Mutating a minibinder against ribosome modulation factor

The target is ribosome modulation factor from Gammaproteobacteria.

Target sequence: MKRQKRDQTERAFVKGYQAGIEGRSKSLCPHESGLARQQWLNGWRESRMDQWDGYSRLAQVQKITNLHPMSMSG

Starting minibinder: HSRGRYRRIATEILRLKYMLKILRRMLAAAARNGDVDAVRQIKELISRLERRIADLERELEELRRRRAAEEDDQ

Folding the sequences together gives this model.
Amino acid sequence: MKRQKRDQTERAFVKGYQAGIEGRSKSLCPHESGLARQQWLNGWRESRMDQWDGYSRLAQVQKITNLHPMSMSG
Amino acid sequence: HSRGRYRRIATEILRLKYMLKILRRMLAAAARNGDVDAVRQIKELISRLERRIADLERELEELRRRRAAEEDDQ
């Protein structure tokens, strides 16, 4: 039982994250209440922060790959 | 048996795939601008991210197999 609930909440987080990356509204959350809803919304919010911090995420990738930072003029 | 490992690995894969999407757009722009150094750097970042994603996908598949085996033992 605890393993099933853990798996469900983990999947809910990932589904929320995916929905946010795809640009879907948080109002489309399929969970009405409980930990599944909470985790879905947490994943959704994290994806939105990642999208808003695009340059910061790119800099983090450059640190991981140990490459020279790139100029990104628009 | 680490807590939240599925969530962390699956979310990281999605995050890196989103970063690949951004990098591919940047590559196209660098190529149009004739920025040879940027093209080289972006191609290297893409290659390293693809390698990292492949590693994470293998870890996630192993975790799925391990959890399936645990459920069969229950």
């Amino acid at each position: 039982m605890k393993r099933q609930k853990r798996d469900q909440t983990e999947r809910a987080f990932v589904k929320g994250y995916q929905a946010g990356i795809e640009g879907r509204s948080k109002s489309l959350c399929p969970h009405e209440s409980g930990l599944a809803r909470q985790q879905w919304l947490n994943g959704w919010r994290e994806s939105r922060m990642d999208q808003w911090d695009g340059y910061s995420r790119l800099a983090q990738v450059q640190k991981i790959t140990n490459l020279h930072p790139m100029s990104m003029s628009g | 048996h680490s807590r939240g490992r599925y969530r962390r690995i699956a979310t990281e894969i999605l995050r890196l795939k989103y970063m690949l999407k951004i990098l591919r757009r940047m590559l196209a722009a660098a190529a149009r601008n004739g920025d040879v150094d940027a093209v080289r750097q972006i191609k290297e970042l893409i290659s390293r991210l693809e390698r990292r994603i492949a590693d994470l996908e293998r870890e996630l598949e192993e975790l799925r197999r391990r959890r399936a085996a645990e459920e069969d033992d229950q």

All structures and binding changes here are computed from modelled interfaces, and none is measured.

1. What does Y6N/Q41M do to the starting design? Prediction: a large loss. In the parent, binder Tyr6 on the first helix rests against target Glu10, Arg11 and Val14, while binder Gln41 on the second meets target Met70. Asparagine offers much less surface than a tyrosine ring, but the candidate cannot be placed reliably on the target, and neither mutation can be singled out.

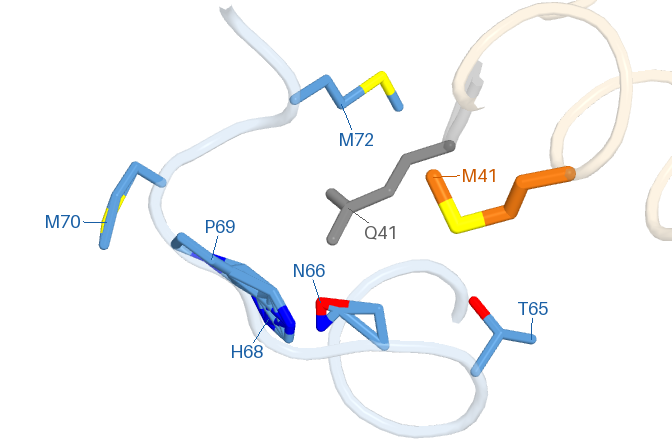
Q41M near target His68, Pro69 and Met70, with the old side chain gray, the new one orange and target residues blue. Each close-up shows one of several predicted models, with close polar atoms joined by dashes; the text follows the consensus of the predictions, so the two can differ.

2. How does T11L/E71W fare? Prediction: the pair is expected to impair binding severely. The parent's Thr11 touches target Tyr17, and its Glu71 sits near the like charge of target Asp7. Both replacements are larger and more hydrophobic, but with no dependable model of the complex, the cause stays open.

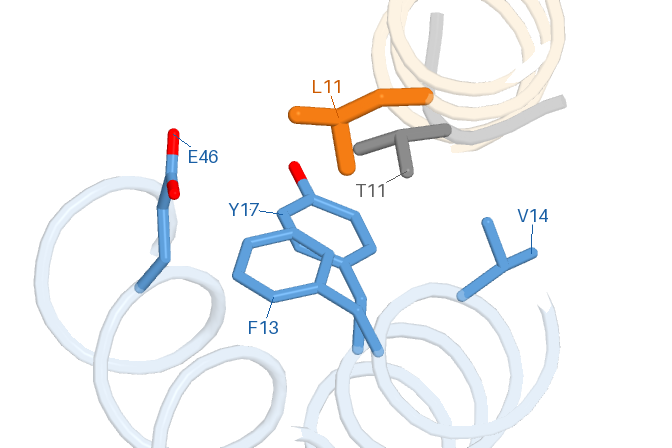
T11L with target Phe13, Val14, Tyr17 and Glu46.

3. What about L14Y/L45V? Prediction: a loss. Binder Leu14 lies against target Tyr17 and Gln18, and binder Leu45 covers a patch including target Val61, Thr65 and Met70. A ring might crowd the first site, or the shorter valine might underfill the second. The candidate's placement is too uncertain to tell.

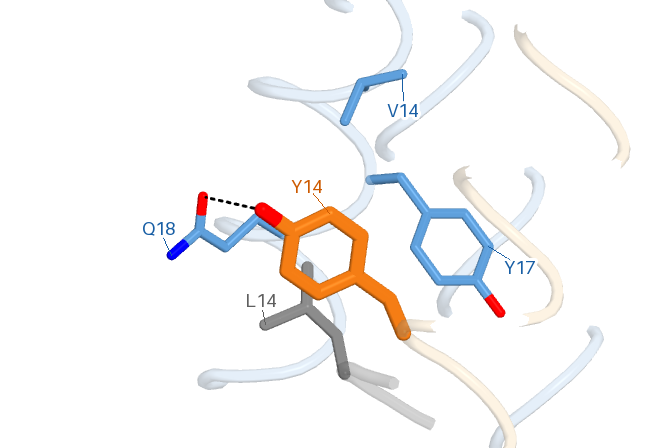
L14Y beside target Val14, Tyr17 and Gln18.

4. What follows from R5N/R15E? Prediction: these mutations are predicted to be very damaging. Binder Arg5 only grazes target Glu10, whereas binder Arg15 forms salt bridges with target Glu46 and Asp50. Glutamate would face those acids with a negative charge of its own. Repulsion is plausible, though no reliable arrangement emerges and Asn5 may contribute.

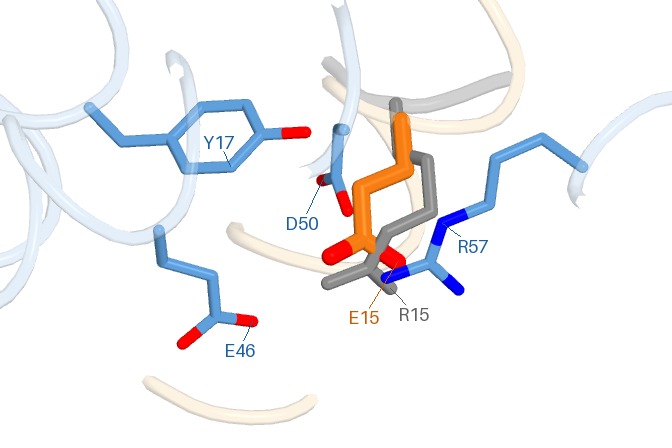
R15E laid onto the parent's pose, near target Tyr17, Glu46, Asp50 and Arg57.

5. Does N33E matter? Prediction: it comes with a predicted loss. Neither asparagine nor glutamate at this position on the binder's first helix keeps a steady hold on the target. Elsewhere, binder Leu23 loses its contact with target Leu58, but the local contacts do not explain why.

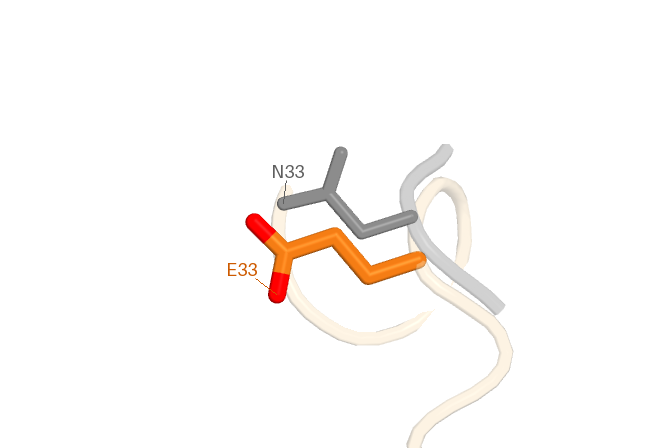
N33E, with no target residue close enough to draw.

6. What happens with R7A/T11K? Prediction: a gain. Binder Thr11 touches target Tyr17 in the parent; Lys11 keeps that contact, adds target Phe13 and forms salt bridges with target Glu46 and Asp50. Lysine seems well suited, with a hydrocarbon stem for the rings and a positive tip for the acids. Binder Arg15 gives up those same salt bridges, and binder position 7 trades target Phe13 for Glu10 as it shrinks to alanine. The credit belongs to the pair, and this candidate becomes the parent.

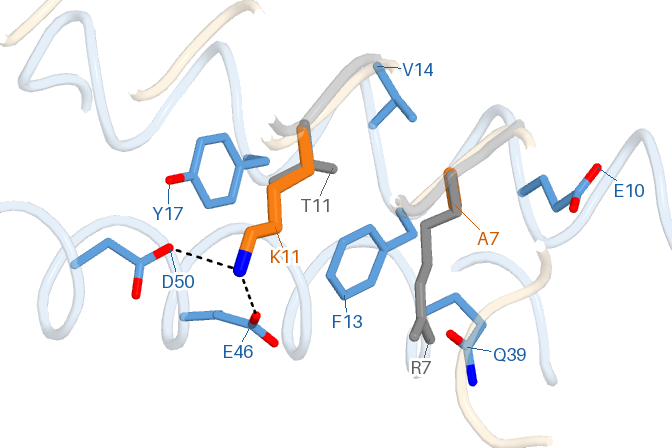
R7A/T11K among target Glu10, Phe13, Tyr17, Glu46 and Asp50.

7. How does I22Q compare with this parent? Prediction: essentially no change. Binder Ile22 touches target Tyr55 and Leu58, while glutamine keeps only Leu58. The site appears to accept a polar side chain without rewarding it, and the parent retains isoleucine.

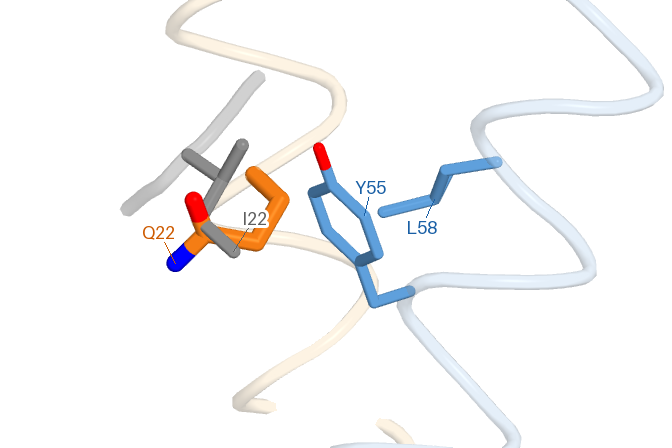
I22Q next to target Tyr55 and Leu58.

8. What is the effect of R15M/Y18E? Prediction: modelled binding suffers a large loss. Binder Met15 keeps arginine's contact with target Asp50 and adds Ile21 and Gln51. Binder Glu18 still touches target Ile21, but loses tyrosine's packing against Gln51 and its hydrogen bond to Tyr55. Binder Ala7 also parts from target Glu10. Swapping a ring for a charge beside a hydrophobic residue is a likely cost, although the mutations are not separated.

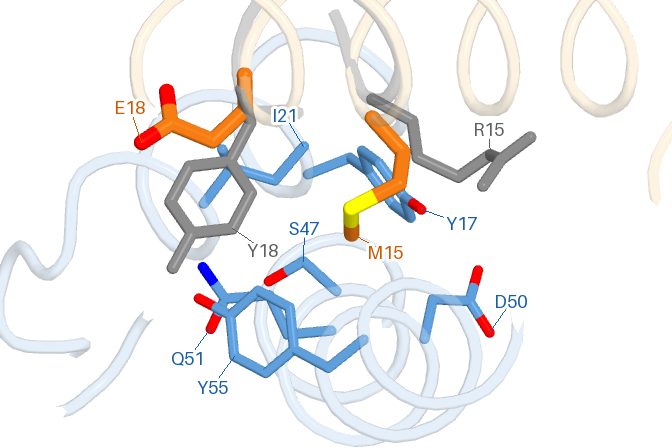
R15M/Y18E with target Ile21, Asp50, Gln51 and Tyr55.

9. And R15Y on its own? Prediction: it is predicted to improve binding. With Lys11 holding the salt bridges, the binder's Arg15 merely leans on target Asp50. Tyrosine keeps that contact, packs against target Tyr17 and Gly54, and makes a hydrogen bond to the Gly54 backbone. Glycine leaves the helix surface exposed, which probably suits a flat ring with a polar tip. Tyr15 is carried into the new parent.

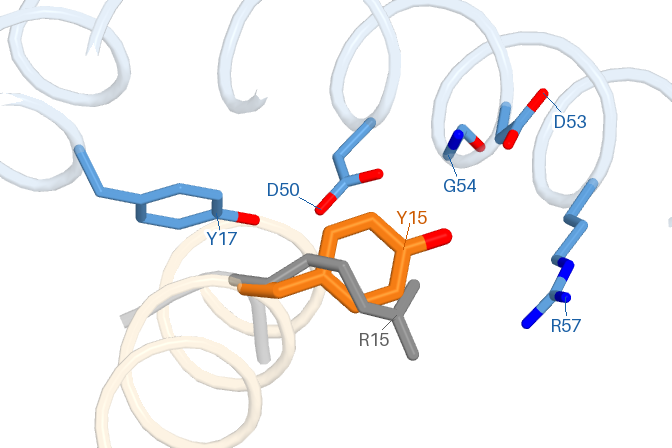
R15Y near target Tyr17, Asp50 and Gly54.

10. Where does H1S/Y15A lead? Prediction: to a large loss. The binder's first residue has no lasting target contact as either histidine or serine. Binder Ala15 loses the tyrosine's packing and hydrogen bond, only brushing target Tyr17 and Arg57, and the binder shifts on the target. The missing ring is the likelier cause, though H1S is not tested alone.

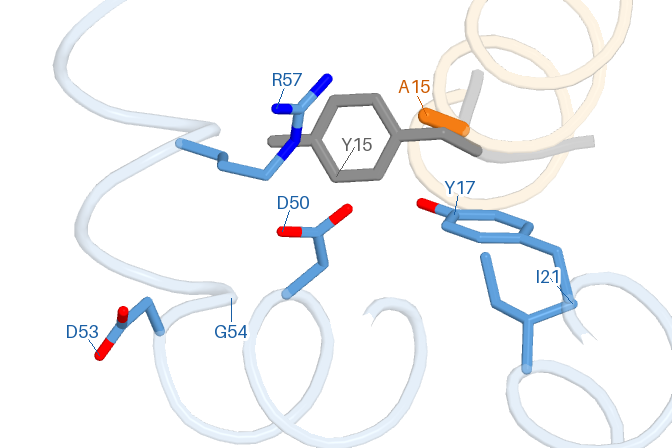
Y15A with target Tyr17, Asp50, Gly54 and Arg57.

11. How does the second helix take L45A/R67Y? Prediction: binding is expected to be badly impaired. In the parent, binder Leu45 contacts target Val61, and binder Arg67 forms salt bridges with target Asp7 and Glu10 despite the nearby positive charge of target Arg6. The candidate gives up both hydrophobic bulk and a charge, and has no trustworthy placement. Either could matter.

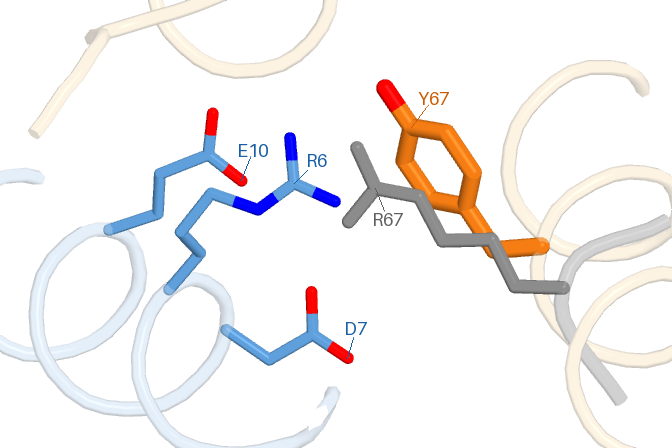
R67Y beside target Arg6, Asp7 and Glu10.

12. What does Y18I do? Prediction: this single mutation is predicted to be highly damaging. Binder Tyr18 lies against target Ile21 and Gln51, and with isoleucine the complex can no longer be modelled with confidence. Hydrophobicity alone seems insufficient here, perhaps because a short, branched side chain lacks the ring's reach and flat face.

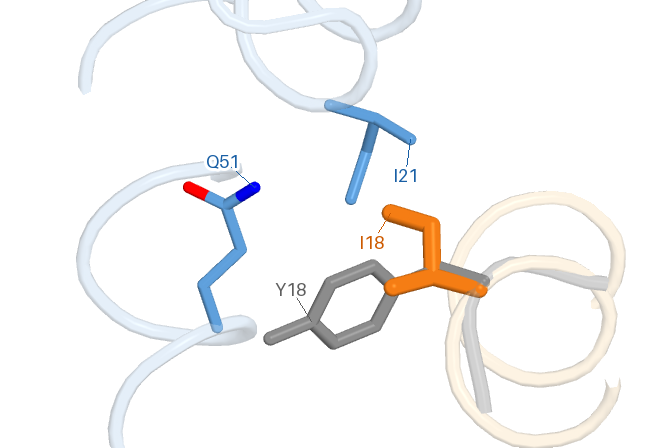
Y18I laid onto the parent's pose, by target Ile21 and Gln51.

13. What comes of L14I/Y18W? Prediction: a large gain. Binder Ile14 preserves leucine's contacts with target Tyr17 and Gln18 and adds Ile21. Binder Trp18 preserves tyrosine's contacts with target Ile21 and Gln51 and extends to Gly54 and Tyr55. The two now share target Ile21, and the broader ring plausibly fills the space between the target's helices more fully. Their separate contributions are unknown, and both pass into the new parent.

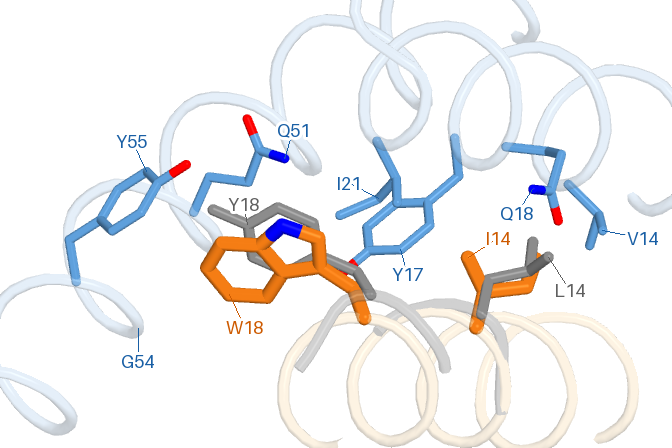
L14I/Y18W among target Tyr17, Gln18, Ile21, Gln51, Gly54 and Tyr55.

14. What does I22Q do in this background? Prediction: it is tolerated, with no clear gain or loss. Isoleucine and glutamine both meet target Leu58, and binder Met19 picks up a contact with target Gly54. Glutamine's stem may supply all the packing this spot needs. The parent is unchanged.

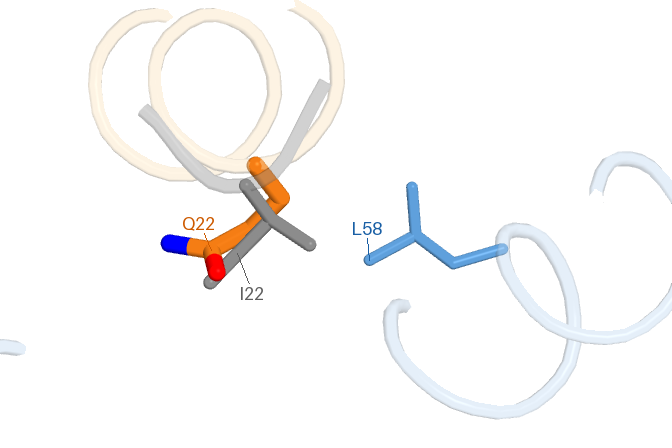
I22Q against target Leu58.

15. Does A29Q/D35N make a difference? Prediction: modelled binding stays about level. Binder Ala29 has no stable contact, and glutamine there just reaches target Thr65. In the binder's loop, Asp35 skims target Thr65 and His68, while Asn35 forms a hydrogen bond to the Thr65 backbone. Such a bond at the interface's edge may be worth little more than one to water. Neither mutation is kept.

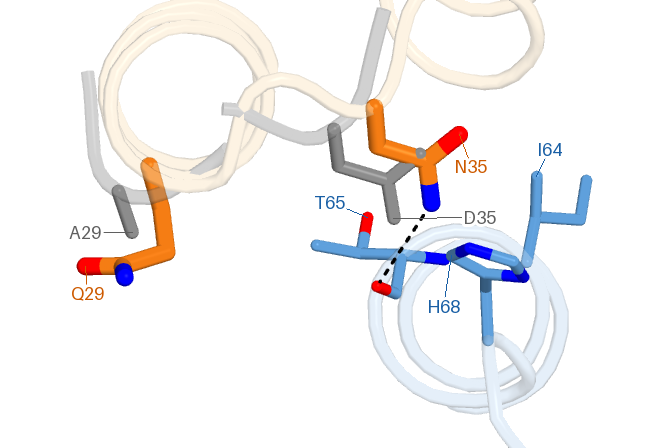
A29Q/D35N near target Ile64, Thr65 and His68.

16. How does K11V/N33E turn out? Prediction: the pair is predicted to be neutral. Binder Val11 forfeits lysine's salt bridges with target Glu46 and Asp50, but stays on Phe13 and Tyr17 and adds Val14. The extra hydrophobic contact may offset the lost charge pairing. Binder position 33 loses only a faint touch on target Met70, and the loss predicted for N33E in the starting design is not apparent here. The parent stands.

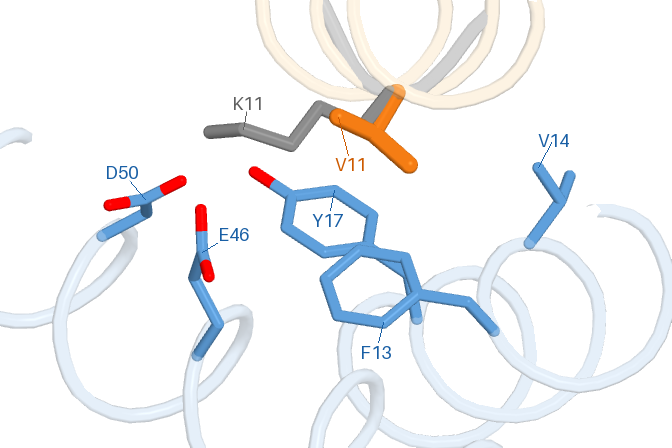
K11V with target Phe13, Val14, Tyr17, Glu46 and Asp50.

17. What about D37E? Prediction: no appreciable change. This position on the binder's second helix has no persistent target contact with either acid, so a slightly longer side chain of the same charge has little to alter. Asp37 remains.

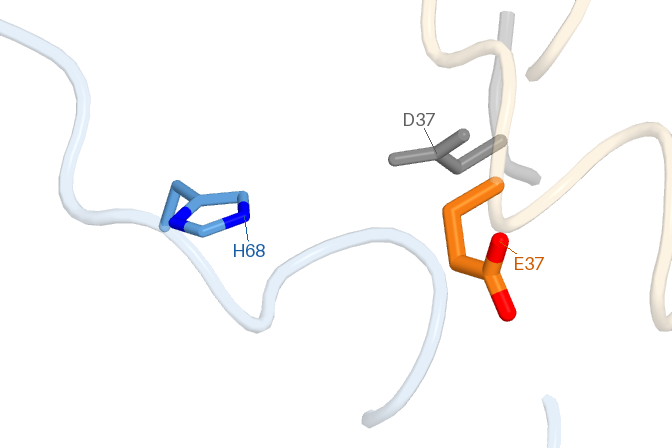
D37E in the vicinity of target His68.

18. What is the result of K11V/R25G? Prediction: both mutations together are tolerated. Binder Val11 again sits against target Phe13, Val14 and Tyr17 without lysine's salt bridges, suggesting that these are dispensable in this parent. Binder position 25 makes no steady target contact as arginine or glycine. Glycine tends to destabilize helices, but no net cost shows. The parent carries on as it is.

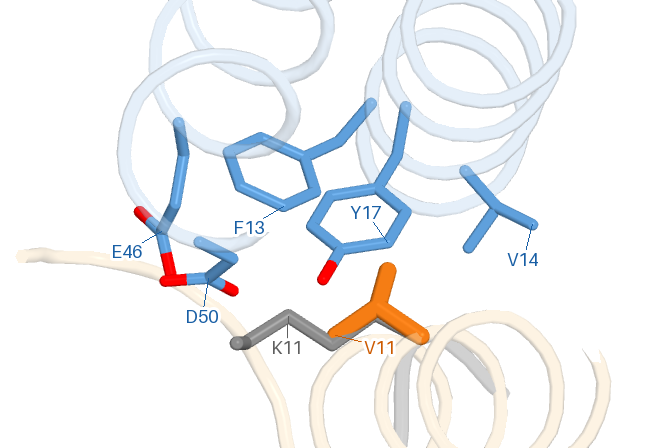
K11V beside target Phe13, Val14 and Tyr17, with Glu46 and Asp50 nearby.

19. How does A38G/I42L compare? Prediction: about even with the parent. Shrinking binder Ala38 to glycine loosens its contact with target Thr65, while binder Leu42 reaches Thr65 where Ile42 has no steady contact. One change may compensate for the other, and neither is adopted.

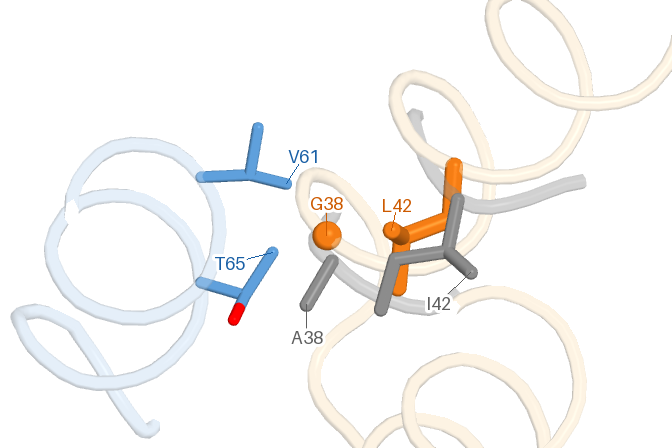
A38G/I42L near target Val61 and Thr65.

The best design is candidate 13, which carries R7A/T11K/L14I/R15Y/Y18W. It shows a large predicted gain over the start, and its interface is modelled with confidence.

Final sequence: HSRGRYARIAKEIIYLKWMLKILRRMLAAAARNGDVDAVRQIKELISRLERRIADLERELEELRRRRAAEEDDQ

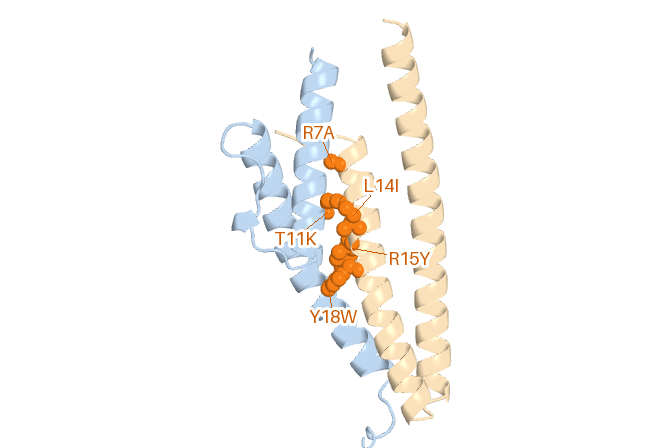
The final complex, with the target pale blue, the binder pale orange and side chains that differ from the start as orange spheres.

What does this target want from a binder? The predictions favor an interface carried by positions 11, 14, 15 and 18 of the binder's first helix. Position 15 does best with tyrosine, against target Tyr17, Asp50 and Gly54. Position 18 favors a broad aromatic ring spanning target Ile21, Gln51, Gly54 and Tyr55, and the best design pairs tryptophan there with an aliphatic isoleucine at 14. Position 11 appears to need a side chain that packs on target Phe13 and Tyr17. Lysine does so while pairing with target Glu46 and Asp50, but valine serves about as well in the final background.

Around this core, the best design keeps Tyr6 on target Val14, hydrophobic residues at 19, 22 and 23 on target Leu58, Leu45 on target Val61, and Arg67 paired with target Asp7 and Glu10. Position 22 also accepts glutamine. Candidates that replace Tyr6, Leu45 or Arg67 all show predicted losses, though always with more than one mutation involved.

The clearest thing to avoid is trading the ring at binder position 18 for isoleucine. Paired mutations also caution against an acid at 15 or 18, alanine at 15 and tyrosine at 14. The peripheral changes tried between binder positions 25 and 42 bring no predicted gain.